The target is an RloB domain-containing protein.

Target sequence: MGRKSKNLKLKPENKESIKDNKLYEKINLEKSGRKSKELIIRNVIKIYFNSLETEYNYFKEIKDKLENFKIIDLKLEIEKAQSKGGKSPLELLEYSVLNKNEKEEAWIVFDKDDFEIDSVITKANKCNIKPAFSNPCFELWFLNHFDYRETFLSTKECLKLTKEKFKKELKKEYVKNEKWFKILEKKTETAVRNSKKQHKEIEKSIFSPSRQNPCTLIYILVEKLLKV

Starting binder: MLDADDLDNLTDDELEVRFYRIVLYSIAANKGDDGGVDFDDMTLEEAEEFLRENNFDFDELEKKYKKFLKLYDDDDD

Computed backbone of the complex, before any changes:
Amino acid sequence: MGRKSKNLKLKPENKESIKDNKLYEKINLEKSGRKSKELIIRNVIKIYFNSLETEYNYFKEIKDKLENFKIIDLKLEIEKAQSKGGKSPLELLEYSVLNKNEKEEAWIVFDKDDFEIDSVITKANKCNIKPAFSNPCFELWFLNHFDYRETFLSTKECLKLTKEKFKKELKKEYVKNEKWFKILEKKTETAVRNSKKQHKEIEKSIFSPSRQNPCTLIYILVEKLLKV
Amino acid sequence: MLDADDLDNLTDDELEVRFYRIVLYSIAANKGDDGGVDFDDMTLEEAEEFLRENNFDFDELEKKYKKFLKLYDDDDD
Repeated sequence: MGRKSKNLKLKPENKESIKDNKLYEKINLEKSGRKSKELIIRNVIKIYFNSLETEYNYFKEIKDKLENFKIIDLKLEIEKAQSKGGKSPLELLEYSVLNKNEKEEAWIVFDKDDFEIDSVITKANKCNIKPAFSNPCFELWFLNHFDYRETFLSTKECLKLTKEKFKKELKKEYVKNEKWFKILEKKTETAVRNSKKQHKEIEKSIFSPSRQNPCTLIYILVEKLLKV
Repeated sequence: MLDADDLDNLTDDELEVRFYRIVLYSIAANKGDDGGVDFDDMTLEEAEEFLRENNFDFDELEKKYKKFLKLYDDDDD
């Protein structure tokens, strides 16, 4: 358990201790749940992304679709967590905890890649932030539009197979940071089905999330947003 | 790369500056401008001065810090 200090060392300027009552400061509970919203009952989902454009662009197109069809019982908010080098999954979680409000269903989207994600997922659940990881990487979600695999995929293999399928099935070169939702849209149900089957098969193992490969939880978000 | 165990070994100052950098990134995102500052390299003193110059709300900062610390509380221990 370690430290007992719960207070910042940073002090306001030497005004008469407006902060002297820190010992009596109580934690403000933010409102939670939808039952307090008599104005408009709306399910707000907010997704935090690393600075990577591929995942953000995919969900940006979904957000635009929801707005163009005037879906009023669900609102999607999206935000890139700003940083100069991208954020690790832990840093993304930290950002989201500090920026979410209690009225929103908060998600973080990240790749397993070379990170250890087990503690991040445990902490996310503890903070009521839903982790949508992809192991090895987000391109597994794209690959699952065309292909189903149960054997381990490295990040490099996953990218290679995704490029091959895009070229074969779409006649397009896969490029990171492009907008792929509209192009892939008719195969979304296939991607959900394949990803769900992968997840169910890997759940039969006793593997922790860091060892669950291939596995993407992106399908859970897509089902919620598109009702597929 | 850091995990939860590595963060338990941080000094008070190291943990505090990590928190300030996250707050500064959030402020920069809301303004759409980081002023050309690399928050990742800030020392504790530089971060504190930057927060003072940007008229931060200390009471809100303290509330956020308590949330940040909860990520590293091990209630199971």

Every structure here, and every gain, loss or tie, is a computational estimate rather than a measurement.

The first mutant combines Thr11Ser, Asp38Gly, Asp40Asn and Asp75Lys. In the starting binder, Thr11 has no stable contact, Asp38 and Asp40 graze target Lys84, and Asp75 grazes target Met1. Computed binding goes down sharply, and no reliable pose emerges. Removing negative charge near a lysine may contribute, but such faint contacts explain little.

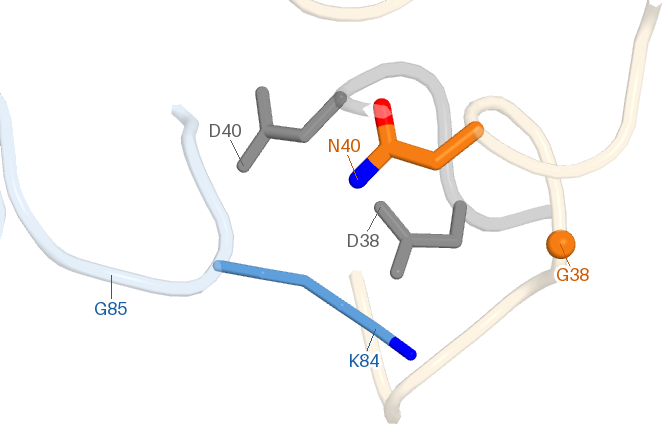
Asp40Asn and Asp38Gly, overlaid on the starting pose near target Lys84 and Gly85, with old side chains gray, new ones orange and target residues blue. Only one of the repeated predictions is pictured each time, with dashes for its possible hydrogen bonds; the text goes by what most predictions agree on, which may be fewer bonds.

Next come Glu16Arg, Tyr25Trp, Lys64Leu and Asp73Ala. Glu16 lies against target Leu8 and Lys9, and Tyr25 against target Gln82 and Ser83, while Lys64 and Asp73 hydrogen-bond to target Leu98 and Lys126, respectively. The mutant ranks about level with the start, which remains the current lead. In a different pose, Arg16 disengages, Trp25 meets target Lys84, and Leu64 finds target Leu23 and Ile27, so gains may offset losses. Ala73 keeps its bond, which uses its backbone.

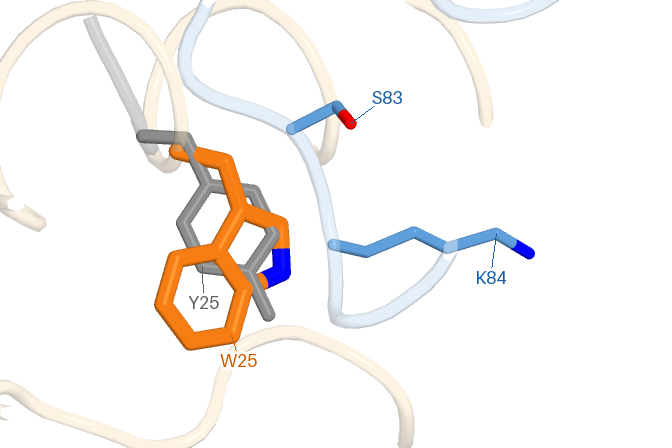
Tyr25Trp near target Ser83 and Lys84, with the old binder overlaid on the new pose.

Ser26Asp, Asn30Arg, Asp34Leu and Asp73Ser follow. Ser26 hydrogen-bonds to target Asn99 and Asp73 to target Lys126; the other two lack steady partners. This mutant outperforms the start in silico and becomes the current lead. Leu34 now rests on target Ala81, and Ser73 retains the backbone bond. Asp26 only brushes the target, and Arg30 sits near the like charge of target Lys80, so the new nonpolar contact is a plausible, though unisolated, source of the gain.

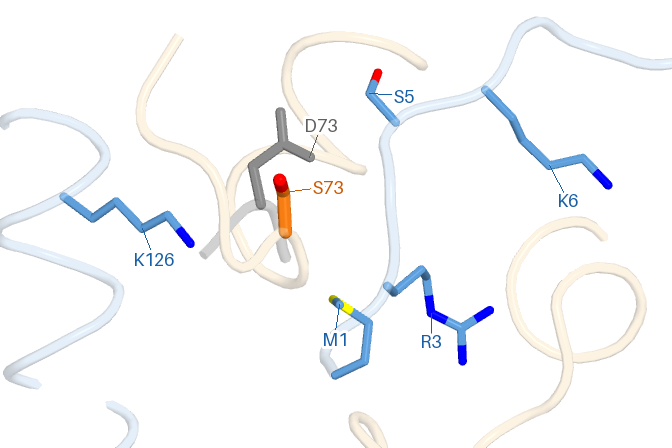
Asp73Ser with target Met1, Arg3, Lys6 and Lys126.

Leu10Gly, Asn55Phe, Leu61Tyr and Lys64Ile are tried on that design. The binder's Leu10 and Asn55 hydrogen-bond to target Arg3 and Ser17, while its Leu61 and Lys64 touch target Leu8 and Leu98. The result ranks far worse and cannot be placed reliably. A more flexible loop or crowding by the new rings could be responsible.

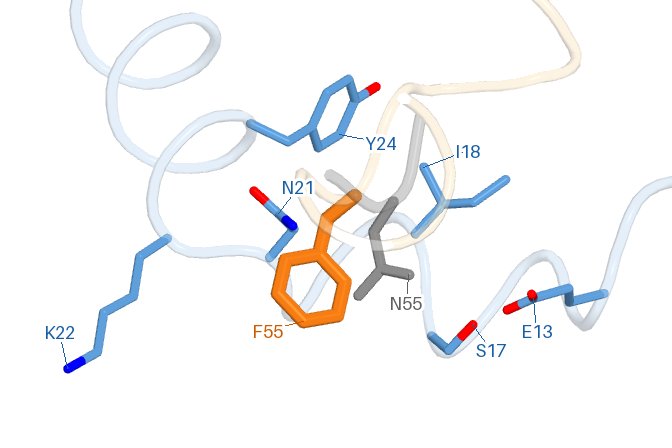
Asn55Phe, overlaid on the earlier pose near target Ser17, Ile18 and Asn21.

Another mutant carries Asp3Trp, Asn9Asp, Ile22Asn and Asp38Glu. Ile22 nestles among target Gln82, Glu94 and Leu98, Asp38 forms a salt bridge with target Lys84, and the others make glancing contacts. Computed binding goes down. In a shifted pose, Asn22 hydrogen-bonds to target Glu94 and still touches Leu98, but Glu38 loses the salt bridge. The new bond may not repay that loss and the cost of partly burying an amide.

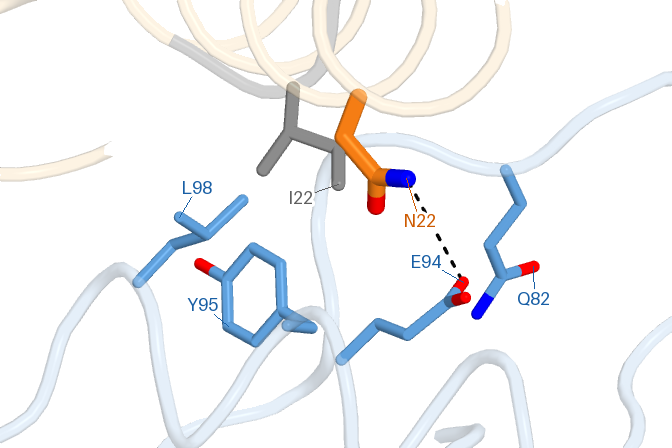
Ile22Asn among target Gln82, Glu94, Tyr95 and Leu98.

The next set is Asp40Ser, Asp57Trp, Phe68Met and Lys70Tyr. Asp40 bonds to the backbone of target Lys84, Asp57 skims target Ile18, Phe68 leans on target Glu94, and Lys70 contacts target Lys126 and Cys127. The mutant underperforms badly in silico. The pose shifts: Trp57 reaches target Lys15, and Met68 and Tyr70 add packing, but Ser40 disengages and binder Asp13 and Glu16 lose contacts along target Leu8 and Lys9. The added packing apparently fails to compensate.

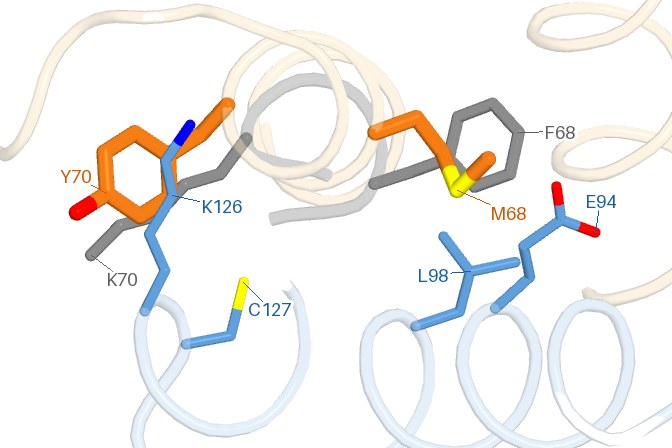
Lys70Tyr and Phe68Met with target Glu94, Leu98, Lys126 and Cys127.

Leu7Val and Leu71Ile both introduce side chains that branch nearer the backbone. Leu7 touches target Leu90, and Leu71 sits among target Leu93, Glu94, Val97, Lys123 and Cys127. The pair ranks better and is carried forward. Val7 keeps its partner, Ile71 leaves target Leu93 and moves its backbone bond from target Lys123 to Lys126, and binder Tyr72 gains target Leu90. The new shapes may fit these target helices more snugly, although some contacts with target Leu8 and Lys9 are lost.

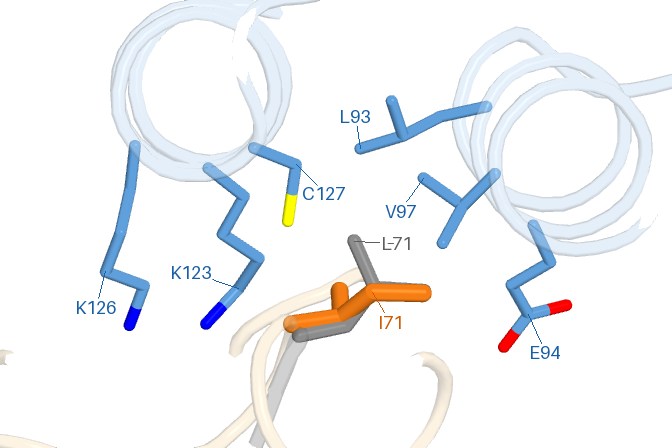
Leu71Ile among target Leu93, Glu94, Val97, Lys123, Lys126 and Cys127.

Ile22Asp, Asp59His and Lys70Phe come next. Ile22 lies against target Glu94, Asp59 grazes target Pro12 and Glu13, and the Lys70 backbone bonds to target Lys126. Computed binding goes down steeply, leaving no dependable pose. Glu94 could repel an aspartate, and both polar replacements of binder Ile22 give up nonpolar surface, though neither is tested alone.

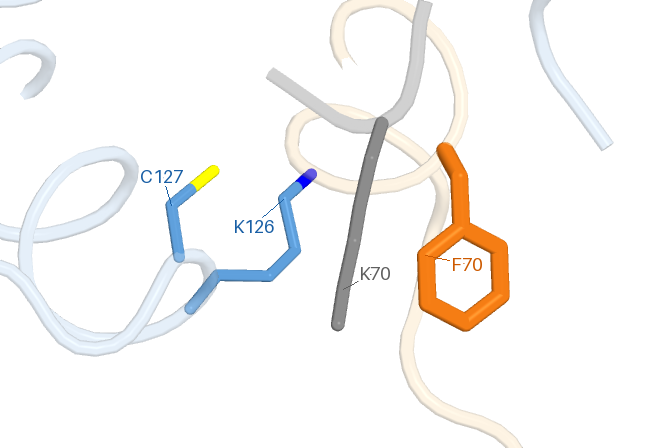
Lys70Phe, overlaid on the earlier pose beside target Lys126 and Cys127.

Of the positions changed by Thr11Gln, Ala29Gln, Glu62Trp and Asp74Gln, only Ala29 has a steady partner, target Lys80. This mutant ranks far worse than the current lead, and its placement is uncertain. Glutamine may be too large for the alanine's space, but the contacts do not settle the cause.

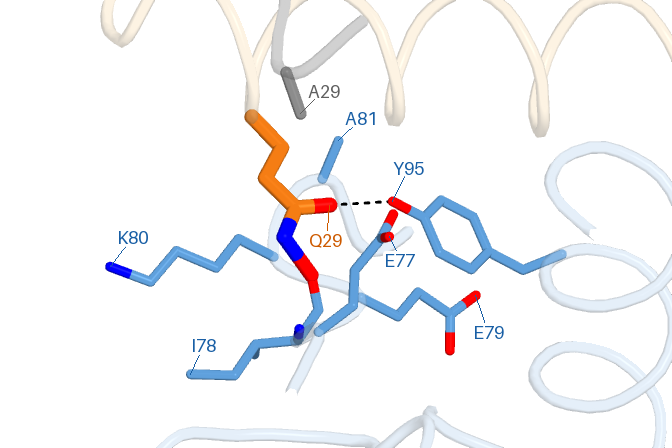
Ala29Gln near target Glu77, Lys80, Ala81 and Tyr95.

Asn9Ala, Phe19Met and Phe58Leu are then combined. Asn9 has no regular partner, Phe19 touches target Leu98, and Phe58 covers target Leu10, Lys11 and Pro12. In silico, the mutant underperforms by a wide margin, with no trustworthy pose. Both phenylalanine replacements stay hydrophobic, which suggests that the shape of at least one ring matters.

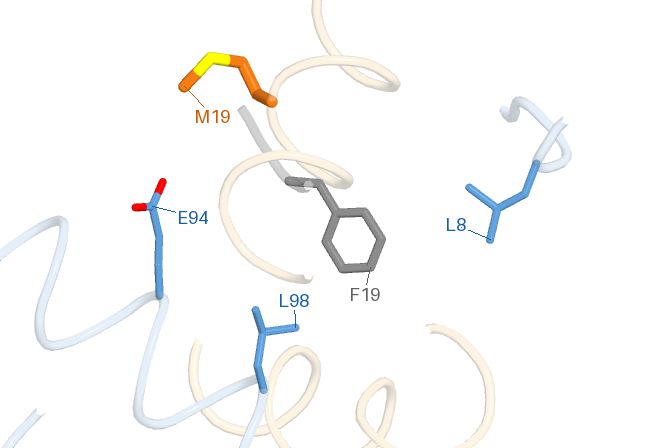
Phe19Met, overlaid on the earlier pose near target Leu8, Glu94 and Leu98.

Phe58Leu returns with Thr11Ser, Glu48Leu and Glu62Arg. Phe58 covers the same target loop, Glu48 pairs with target Lys9, and Thr11 and Glu62 lack lasting contacts. Computed binding is essentially unchanged, and the current lead stays. None of the new residues engages steadily, but in a shifted pose binder Phe68 gains target Leu98 and binder Tyr72 rests on target Glu94. Since the ring at 58 is dispensable here, Phe19Met becomes the likelier cause of the previous drop.

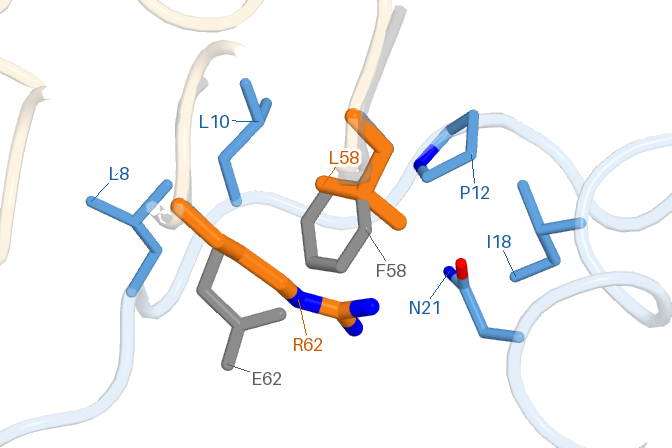
Phe58Leu and Glu62Arg near target Leu8, Leu10 and Pro12, with the old binder overlaid on the new pose.

Val7Asn and Ile71Glu alter the residues lying on target Leu90 and among target Glu94, Val97, Lys123 and Cys127, respectively. The mutant ranks far worse, and no credible complex is predicted. Both sites probably prefer nonpolar side chains, and burying a glutamate near target Glu94 could be especially costly.

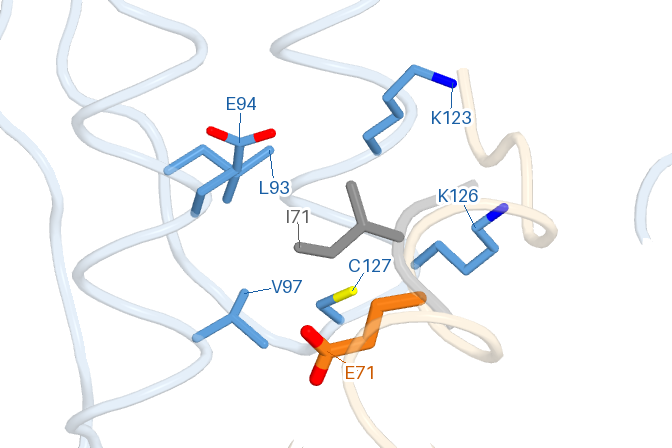
Ile71Glu, overlaid on the earlier pose among target Glu94, Val97, Lys123 and Cys127.

Thr11Ser and Glu48Leu now appear with Val23Ile. Of the old residues, only Glu48 engages steadily, through its salt bridge to target Lys9. Computed binding goes up, making this the current lead. Leu48 settles against target Leu10, Ser11 brushes target Arg3, and Ile23 has no stable contact. Binder Asp12 and Asp13 also gain salt bridges to target Arg3 and Lys9. Leucine-to-leucine packing may help, but it depends on context: Leu48 makes no such contact in the earlier mutant carrying Phe58Leu and Glu62Arg.

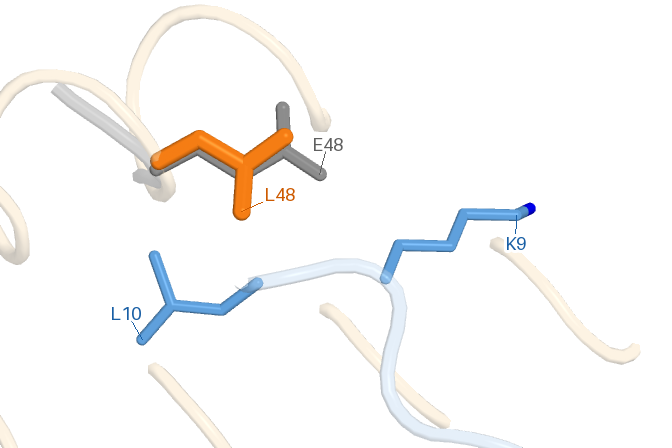
Glu48Leu beside target Lys9 and Leu10.

Asp3Thr and Ala29Gly change a residue that skims target Leu90 and one that rests on target Lys80. The mutant ranks about the same and is not kept. Thr3 and Gly29 touch those partners only lightly, suggesting that the alanine's methyl group contributes little.

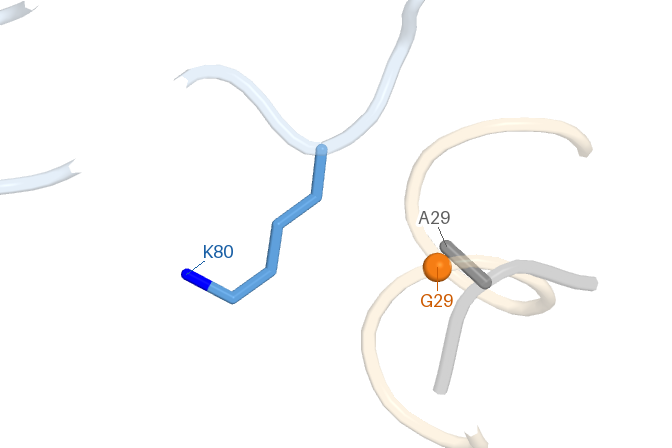
Ala29Gly beside target Lys80.

Glu16Gln and Tyr65Arg both replace residues lying against target Leu8; Glu16 also bonds to the backbone of target Lys9. This pair underperforms in silico. The pose shifts, neither new residue holds a contact, and the binder's backbone bonds to target Arg3 disappear. Arginine is probably a poor substitute for a ring beside leucine, while the earlier tie involving Glu16Arg cautions against blaming position 16 alone.

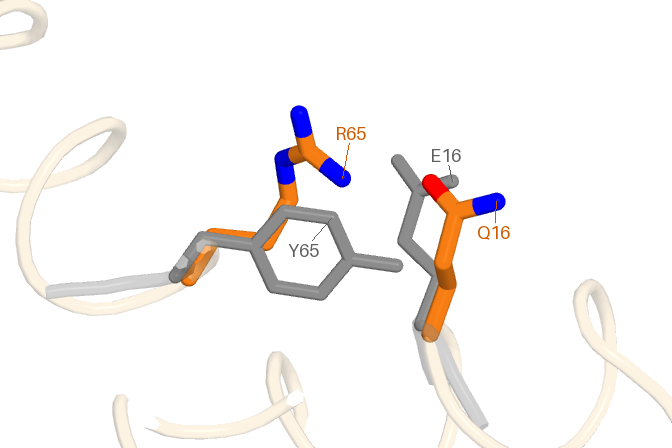
Glu16Gln and Tyr65Arg, with the old binder overlaid on the new pose and no target residue near enough to draw.

Tyr20Phe, Asp33Glu and Arg52Lys are all conservative mutations. Tyr20 touches target Leu8, Arg52 touches target Leu10, and Asp33 has no fixed partner. The mutant ranks worse. Phe20 and Lys52 both lose their leucine contacts, and Glu33 gains none. The tyrosine hydroxyl or arginine's broad tip may help seat this target loop, but their effects cannot be separated.

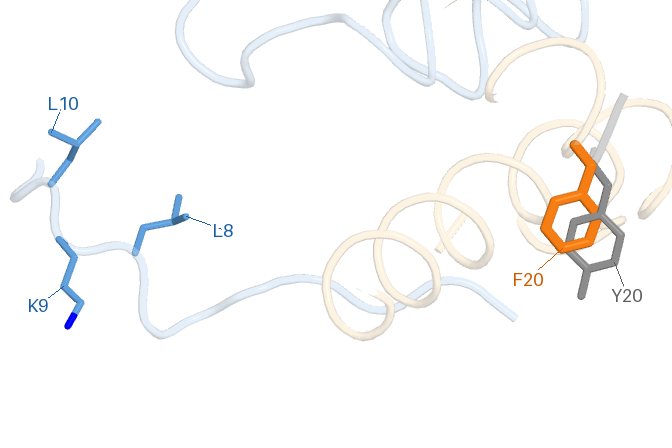
Tyr20Phe near target Leu8, Lys9 and Leu10.

Phe19Ser is paired with Asp38Gly. Phe19 spans target Leu8 and Leu98, and Asp38 forms a salt bridge with target Lys84. Computed binding goes down a long way. Neither replacement keeps a steady contact, although binder Ile23 and Lys64 now touch target Leu98. Losing the ring and losing the charge are both plausible causes, since each position also changes in an earlier mutant with a large drop.

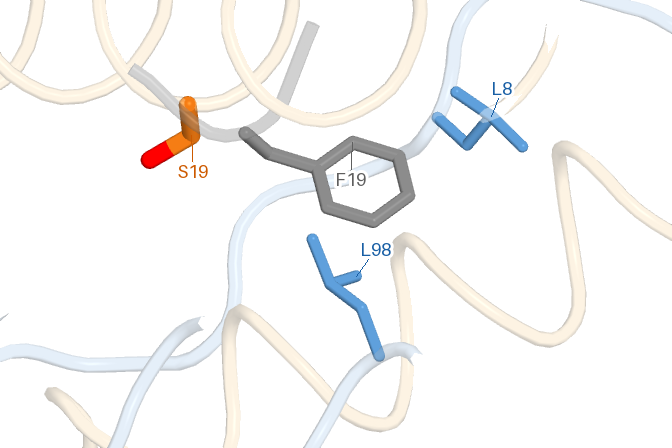
Phe19Ser with target Leu8 and Leu98.

The best design overall carries Leu7Val, Thr11Ser, Val23Ile, Ser26Asp, Asn30Arg, Asp34Leu, Glu48Leu, Leu71Ile and Asp73Ser. It ranks far better than the start, and its interface is predicted with confidence.

Final binder: MLDADDVDNLSDDELEVRFYRIILYDIAARKGDLGGVDFDDMTLEEALEFLRENNFDFDELEKKYKKFLKIYSDDDD

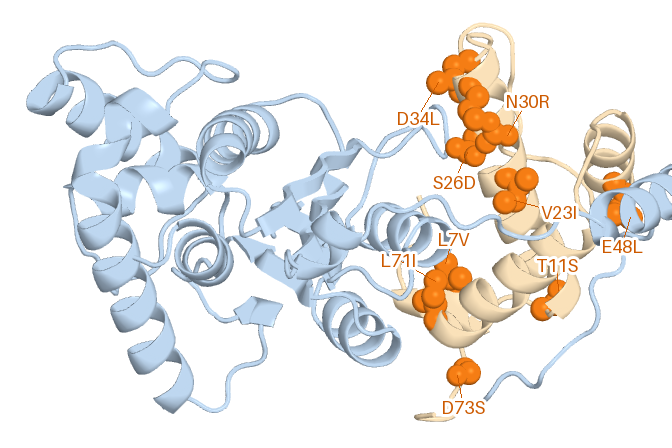
The whole final complex, with the target pale blue, the binder pale orange and side chains that differ from the start as orange spheres.

Against this target, the predictions favor nonpolar packing on both the helices and the N-terminal loop. On the helices, that means branched hydrophobic side chains at binder positions 7, 22 and 71, facing target Leu90, Leu98 and Val97, with phenylalanine at 19 reaching from target Leu98 to the loop's Leu8. Along that loop, binder Tyr20, Leu61 and Tyr65 surround target Leu8, while binder Leu48, Leu51 and Arg52 cover target Leu10. Binder Leu34 extends the packing to target Ala81.

Around these patches, the predictions favor acidic binder residues facing basic target ones: Asp12 with Arg3 and Lys6, Asp13 with Lys9, and Asp38 with Lys84. Binder position 73 bonds through its backbone and appears tolerant of small side chains. The changes to avoid, all inferred from combined mutations, are polar or charged residues at binder positions 7, 22 and 71, loss of the ring at 19 or 65, and removal of the aspartates at 38 and 40.